# Substitutions in a minibinder against a Rhodococcus STAS domain-containing protein

The target was a STAS domain-containing protein from Rhodococcus.

Target sequence: MTTVTQRKVTSLWVTRSDQPPLCRTSSGADFSTERISSALVRVAVAGELDMRNAPALCSYAGARLHTSSRVVLDLSDVDFFGSAGLTVFEELDTLARRRSSRWALVGGRAVNRLLRVLGEPVYAHATLDSAIHALRAPI

Starting minibinder sequence: NNYKKLFIKVYKLPGGKARVIIEAPEEFKRKLGRELEILRKAIEEEAEELQEELSLEELLDELVEEFYPDFRYIARFMNVDVKFTVEVIEN

Computed backbone of the complex, before any changes:
């Protein structure tokens, strides 16, 4: 019996991008805040989250958790989520516990893929509505 | 301008399994080693999920499409043009 190797191959050119546009916080990613209710805000992230901007997101989301008892961290528009982004989850857990506040994660393609590879260390809601519902539920 | 090369080899294995090897320049491994390992595992998982439904050529096309954002990130982070070569191999 003879094994026949089959191969398919392609090559593609990927160019570096232009300088990222100016944003409110960090290069490569945009952070924004939307107030959902008096006690609940949404912190949304778009773009690429990695070691260059994860500390800035910690500060940004942390400040919102300091002023609001509940925060949704919405990563659904993140195109790349590097492992350095996990420190954001750890910091929010620590801050929430210290302040008796709560936070929830809305995932997305990039975040969910990383979480799956790492054995699902954090629960990610599929939708903003699911996360909001969870945060409004009684303890 | 100068460019770098990165090779992604996807081996289909018995039992619907896959093995992925990424060959990258040393500076890429030094700066992005953890991210490249995560990418390698993610490609293995995707290949394992797709391979029984797709021809070899279709699998290659789907993997390139799925992981293009990662390729773009690598080129942007390293601030260099990169030629990615993706190969799917079946014995």
């Amino acid at each position: 019996m003879t094994t026949v190797t089959q191969r398919k191959v392609t090559s593609l050119w990927v160019t570096r991008s232009d300088q990222p546009p100016l944003c409110r916080t960090s290069s490569g990613a945009d952070f924004s805040t939307e107030r959902i209710s008096s006690a609940l805000v949404r912190v949304a992230v778009a773009g690429e989250l990695d070691m260059r901007n994860a500390p800035a997101l910690c500060s940004y989301a942390g400040a919102r958790l300091h002023t609001s008892s509940r925060v949704v961290l919405d990563l659904s528009d993140v195109d790349f989520f590097g492992s350095a982004g996990l420190t954001v989850f750890e910091e929010l857990d620590t801050l929430a516990r210290r302040r008796s506040s709560r936070w929830a994660l809305v995932g997305g393609r990039a975040v969910n893929r990383l979480l799956r590879v790492l054995g699902e260390p954090v629960y990610a809601h599929a939708t903003l509505d699911s996360a909001i519902h969870a945060l409004r539920a009684p303890i | 301008n100068n460019y770098k090369k990165l090779f992604i080899k996807v081996y289909k294995l018995p039992g619907g399994k896959a093995r992925v090897i990424i060959e990258a320049p040393e500076e890429f491994k030094r700066k992005l080693g953890r991210e490249l390992e995560i990418l390698r595992k993610a490609i293995e998982e995707e290949a394992e999920e797709l391979q029984e439904e797709l021809s070899l050529e279709e699998l290659l096309d789907e993997l390139v499409e799925e992981f293009y954002p990662d390729f773009r990130y690598i080129a942007r982070f390293m601030n260099v043009d990169v030629k990615f070569t993706v190969e799917v191999i079946e014995n």

All structures and effects on binding came from computation, and none was measured.

## The pairing strand and the first helix

The first candidate carried V86P, in the binder's third strand, where Val86 formed a backbone hydrogen bond with target Thr10. It was predicted to bind far worse than the starting design, which remained the baseline, and no reliable complex emerged. Proline lacks an amide hydrogen and restricts the backbone, so it probably disrupted the pairing between binder and target strands.

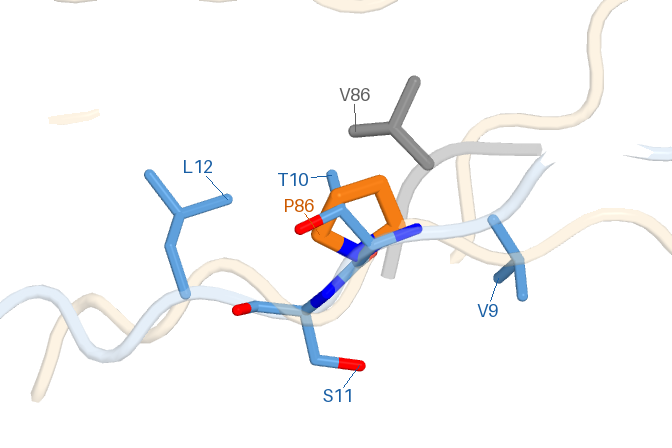
V86P laid onto the earlier pose near target Val9 to Leu12, with the old side chain gray, the new one orange and target residues blue. Throughout, dashed lines are the polar contacts of just the one model drawn; some don't hold up in repeat predictions, and the text doesn't count them.

In the same strand, K83I replaced a lysine that rested against target Ser11 and Trp13. Predicted binding was essentially unchanged, and the substitution was not kept. Ile83 touched only Trp13, while binder Tyr68 and Phe84 lost packing against target Leu12, and Tyr68 reached target Val14 instead. The lysine's charge appeared dispensable.

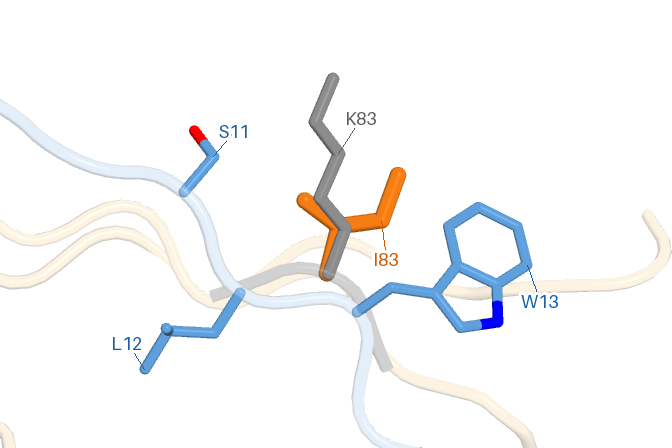
K83I with target Ser11, Leu12 and Trp13.

E35M altered a first-helix glutamate that lay against target Phe80 and Gly82 and hydrogen-bonded to both the backbone and side chain of Ser83. The substitution was predicted to diminish binding and was discarded. The binder's placement became uncertain, plausibly because methionine could not reproduce the carboxylate's hydrogen bonds.

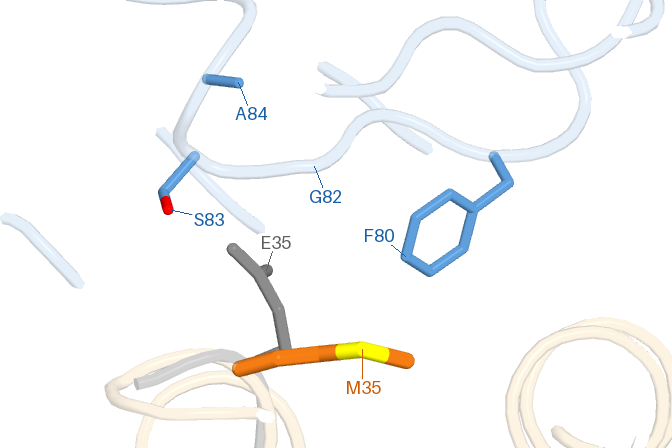
E35M with target Phe80, Gly82, Ser83 and Ala84.

The next candidate combined E35Y, V80W and T85N. In the baseline, Glu35 bonded to target Ser83, the loop residue Val80 grazed target Val14 and Arg16, and Thr85 hydrogen-bonded to target Ser11. The combination was predicted to bind far worse and was dropped. It gave no dependable model of the complex. Losing the Glu35 carboxylate may again have contributed, but the three effects could not be separated.

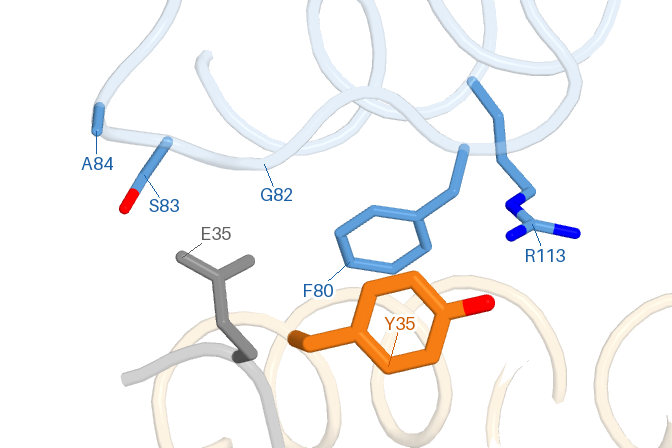
E35Y laid onto the earlier pose, with target Phe80, Gly82, Ser83, Ala84 and Arg113.

On the pairing strand, E87Y replaced a glutamate that formed a salt bridge with target Arg7 and contacted Val9. This candidate was predicted to bind worse, so Glu87 stayed. Tyr87 could not be placed with confidence, but a neutral ring would have forfeited the charge pairing with the arginine.

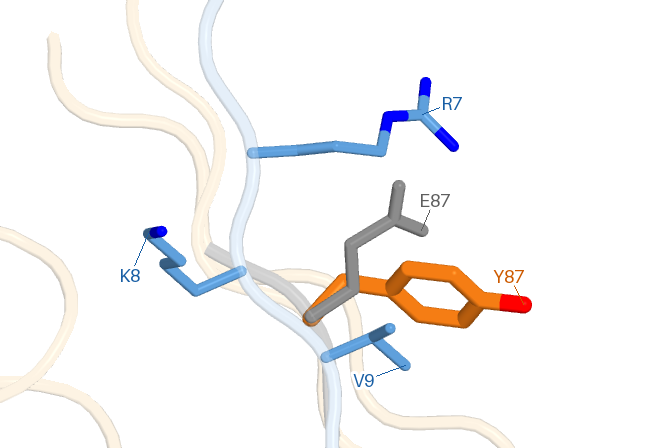
E87Y with target Arg7, Lys8 and Val9.

## The second helix and the strand

Y73L changed a second-helix tyrosine that lay against target Glu48, Asp50 and Phe80 and hydrogen-bonded to Asp50. It was predicted to diminish binding and was not retained. Leu73 made no persistent contact, and the binder shifted: its Arg72 reached target Val14, while its Arg34 and Glu35 lost contacts around target Ser83. The tyrosine's ring and hydroxyl probably helped hold the binder in position.

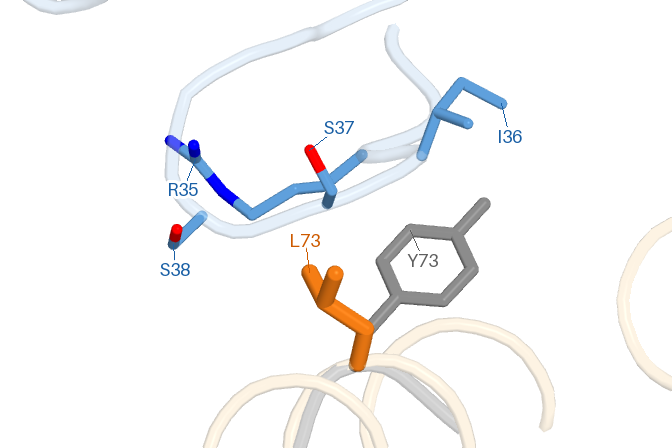
Y73L with the old binder laid onto the new pose, showing target Arg35, Ile36, Ser37 and Ser38.

F84N altered a strand residue that paired with the backbone of target Leu12 and set its ring against Leu12 and Val14. The candidate was predicted to bind worse and was set aside, with no trustworthy binding mode. Asparagine could in principle keep the backbone bond, so lost hydrophobic packing or weaker strand propensity was the likelier cause.

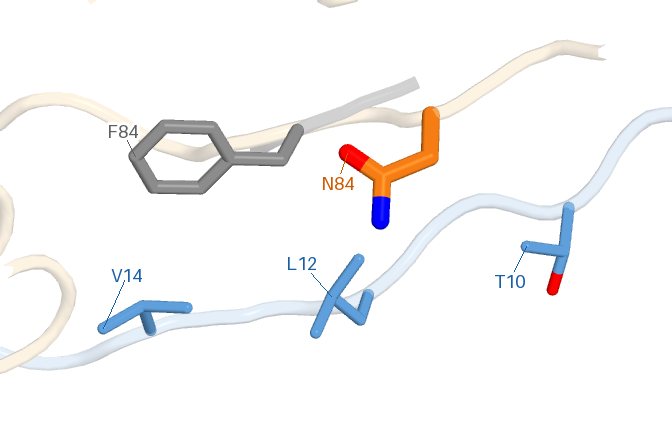
F84N laid onto the earlier pose, with target Thr10, Leu12 and Val14.

Near the start of the second helix, L56I replaced a leucine that contacted target Gln6, Arg7 and Lys8. It was predicted to diminish binding, and the baseline stood. The resulting complex was too uncertain for its contacts to explain the cost of so conservative a change.

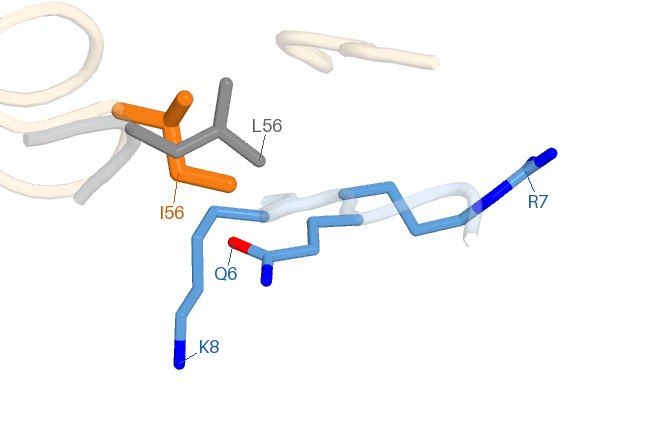
L56I with target Gln6, Arg7 and Lys8.

Y73N put a small amide in place of the tyrosine that spanned target Glu48, Asp50 and Phe80. This candidate was predicted to bind worse and was rejected. No convincing pose was found. Asparagine can form hydrogen bonds but, like leucine, presumably lacked the reach and flat surface needed to cover this patch.

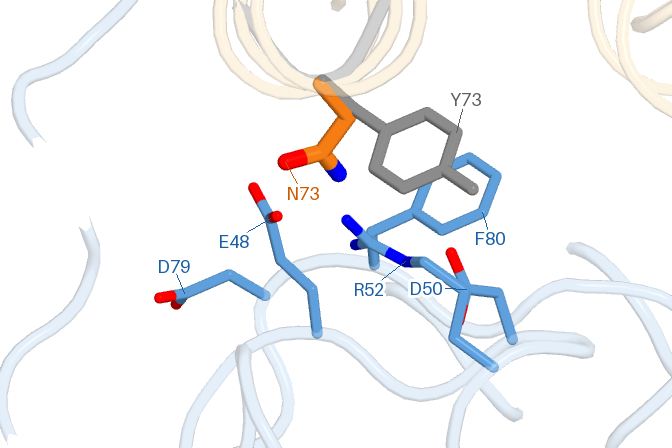
Y73N laid onto the earlier pose, with target Glu48, Asp50, Arg52, Asp79 and Phe80.

L56V, R72Q and V80T were introduced together. Leu56 had lain along target Gln6 to Lys8, whereas Arg72 had only brushed target Val14, Glu48 and Asp79, and Val80 had skimmed target Val14 and Arg16. The candidate was predicted to bind about as well as the baseline and was not adopted. Val56 kept target Arg7 and Lys8 but lost Gln6, Gln72 settled against target Val14, and Thr80 remained peripheral. Binder Glu45 also gained contact with target Val117. Small gains and losses may have cancelled.

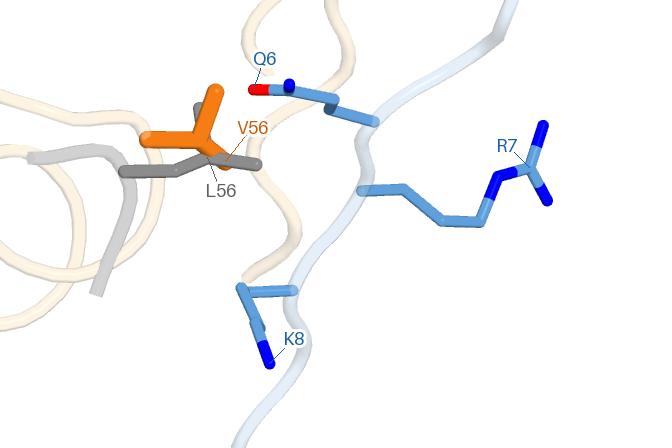
L56V with target Gln6, Arg7 and Lys8.

## The loops at the periphery

N1G changed the binder's amino-terminal asparagine, which had no lasting contact with the target. Predicted binding stayed about the same, and Asn1 was retained. Gly1 did not engage the target either, consistent with a position outside the interface.

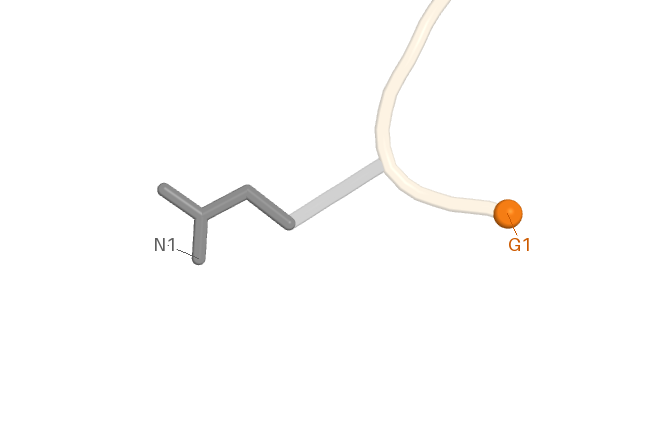
N1G with the old binder laid onto the new pose and no target residue near enough to draw.

V80E altered the loop leading into the pairing strand, where Val80 made only glancing contact with target Val14 and Arg16. The substitution was predicted to boost binding, and this candidate became the baseline. Glu80 only lightly touched target Val14, Thr15 and Arg16, so direct contacts did not explain the gain. Longer-range attraction to Arg16, or better solvation at the rim of the interface, may have contributed.

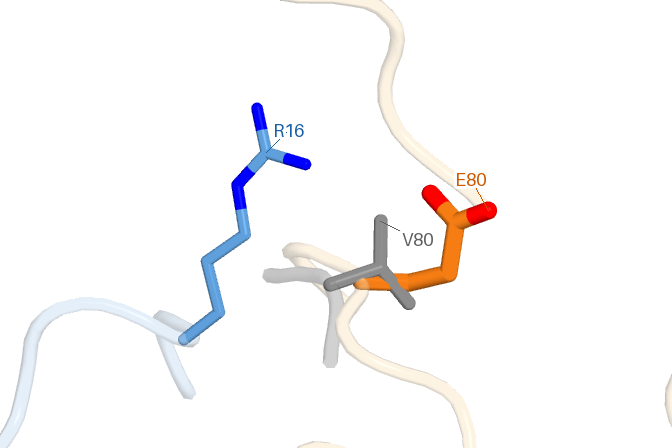
V80E with target Arg16.

## The helices and the end of the strand

E35K reversed the charge of the binder glutamate that touched target Gly82 and hydrogen-bonded to Ser83. The candidate was predicted to bind worse than the new baseline and was discarded. Lys35 found no stable partner, and the pose moved. Binder Arg34 left target Ser83 and binder Ile38 left target Leu114, although Arg72 gained a hydrogen bond to the backbone of target Asp18. Lysine's charged amine cannot accept hydrogen bonds, which supported the inference that this site favored a carboxylate.

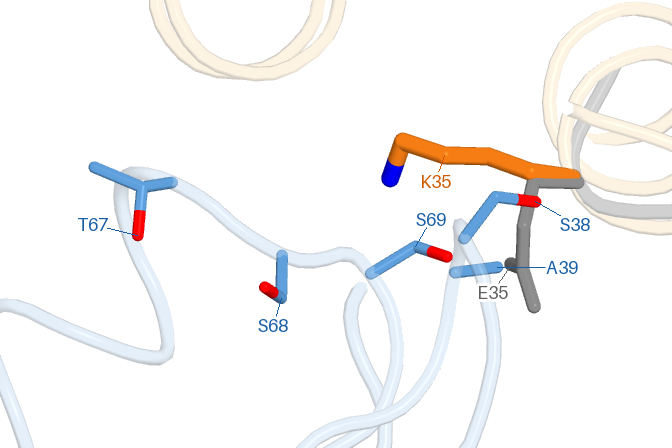
E35K with the old binder laid onto the new pose, showing target Ser38, Ala39, Thr67, Ser68 and Ser69.

Another candidate combined L56P, K83Q and E90R. Leu56 had contacted target Gln6 to Lys8, Lys83 had rested on target Ser11 and Trp13, and Glu90 had paired with the backbone of target Gln6. Together the substitutions were predicted to boost binding greatly, and all three entered the baseline.

Pro56 touched target Gln6 and Lys8, while Gln83 and Arg90 preserved their predecessors' contacts. Elsewhere, Ile38 gained packing against target Leu118, and Glu87 lost packing against target Arg7 but kept the salt bridge. These modest differences did not account for the size of the gain. Proline is often accommodated in a helix's first turn and may have stiffened the backbone there, but no single substitution could be credited.

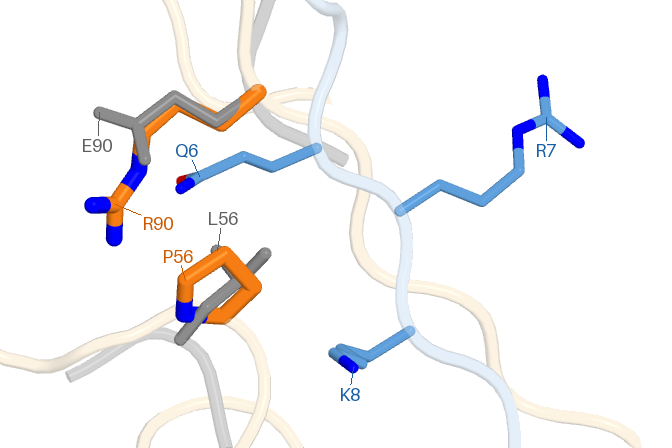
L56P and E90R with target Gln6, Arg7 and Lys8.

Y73R exchanged the tyrosine lying on target Glu48, Asp50 and Phe80 for a positively charged residue. It was predicted to diminish binding sharply and was not kept. No well-defined complex resulted, despite the two nearby target acids. As with leucine and asparagine, the likely loss was a rigid ring that presented a hydroxyl to Asp50.

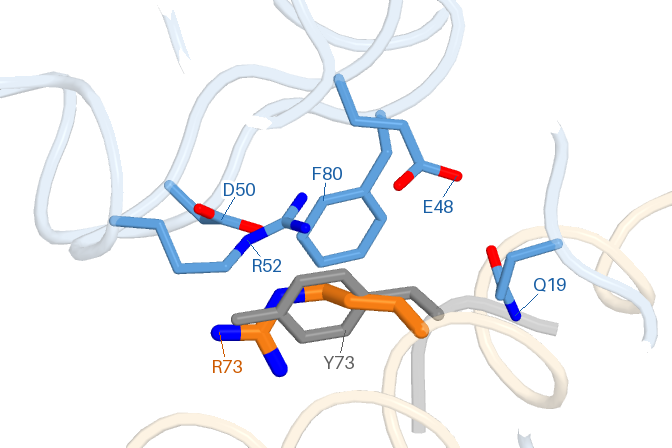
Y73R with target Gln19, Glu48, Asp50, Arg52 and Phe80.

E80Y, V88Y and R90D were tested jointly. Glu80 had sat loosely beside target Val14 to Arg16, while Val88 and Arg90 had formed backbone hydrogen bonds with target Lys8 and Gln6, respectively. The candidate was predicted to bind far worse, leaving the baseline unchanged, and could not be positioned reliably. It gave up the favorable Glu80 and introduced aspartate, a poor strand former, and a bulky ring into the pairing strand. Any of these changes could have been responsible.

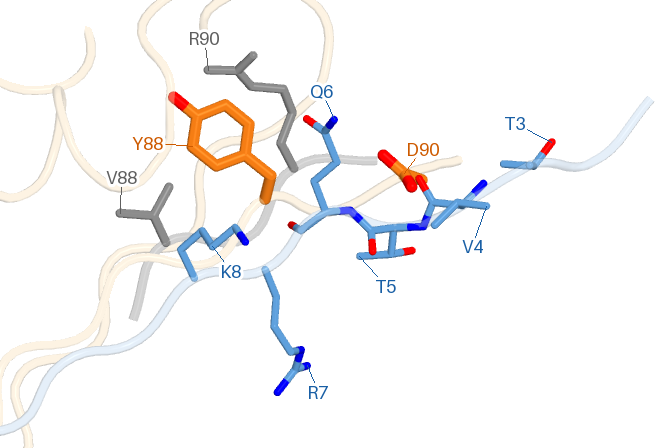
R90D and V88Y laid onto the earlier pose, with target Thr3 to Lys8.

## The whole interface

The best design carried L56P, V80E, K83Q and E90R. It was predicted to bind far better than the starting minibinder, with a confidently modelled interface.

Final sequence: NNYKKLFIKVYKLPGGKARVIIEAPEEFKRKLGRELEILRKAIEEEAEELQEELSPEELLDELVEEFYPDFRYIARFMNEDVQFTVEVIRN

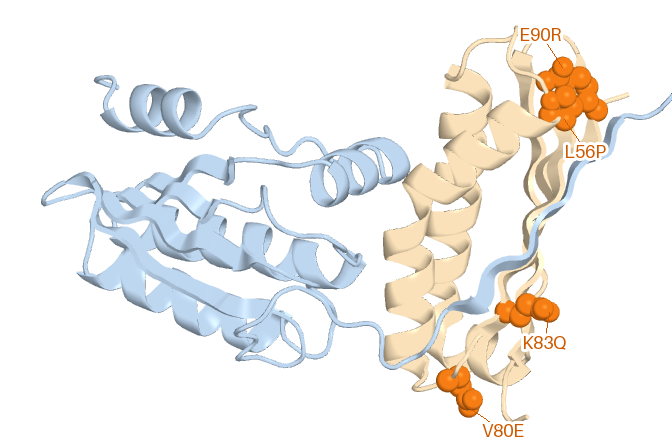
The final complex, with the target pale blue, the binder pale orange and side chains that differ from the start as orange spheres.

The predictions favored a binder strand whose residues 82, 84, 86, 88 and 90 paired with the backbone of target Val14, Leu12, Thr10, Lys8 and Gln6. Along it, they favored a large hydrophobic side chain at 84 and an acid at 87, facing target Arg7. In the helices, the preferred anchors were a carboxylate at 35 for target Ser83 and a tyrosine at 73 for target Glu48, Asp50 and Phe80. Binder Glu45, Glu66 and Asp70 formed salt bridges with target Arg116, Arg109 and Arg113, respectively, but were never varied.

Predicted binding improved with these anchors intact, through glutamate at binder position 80 and through Pro56, Gln83 and Arg90 as a set. The predictions argued against proline in the middle of the pairing strand, a small polar residue at 84, isoleucine at 56, removal of the acids at 35 or 87, and replacement of Tyr73, even by a residue whose charge complemented the target.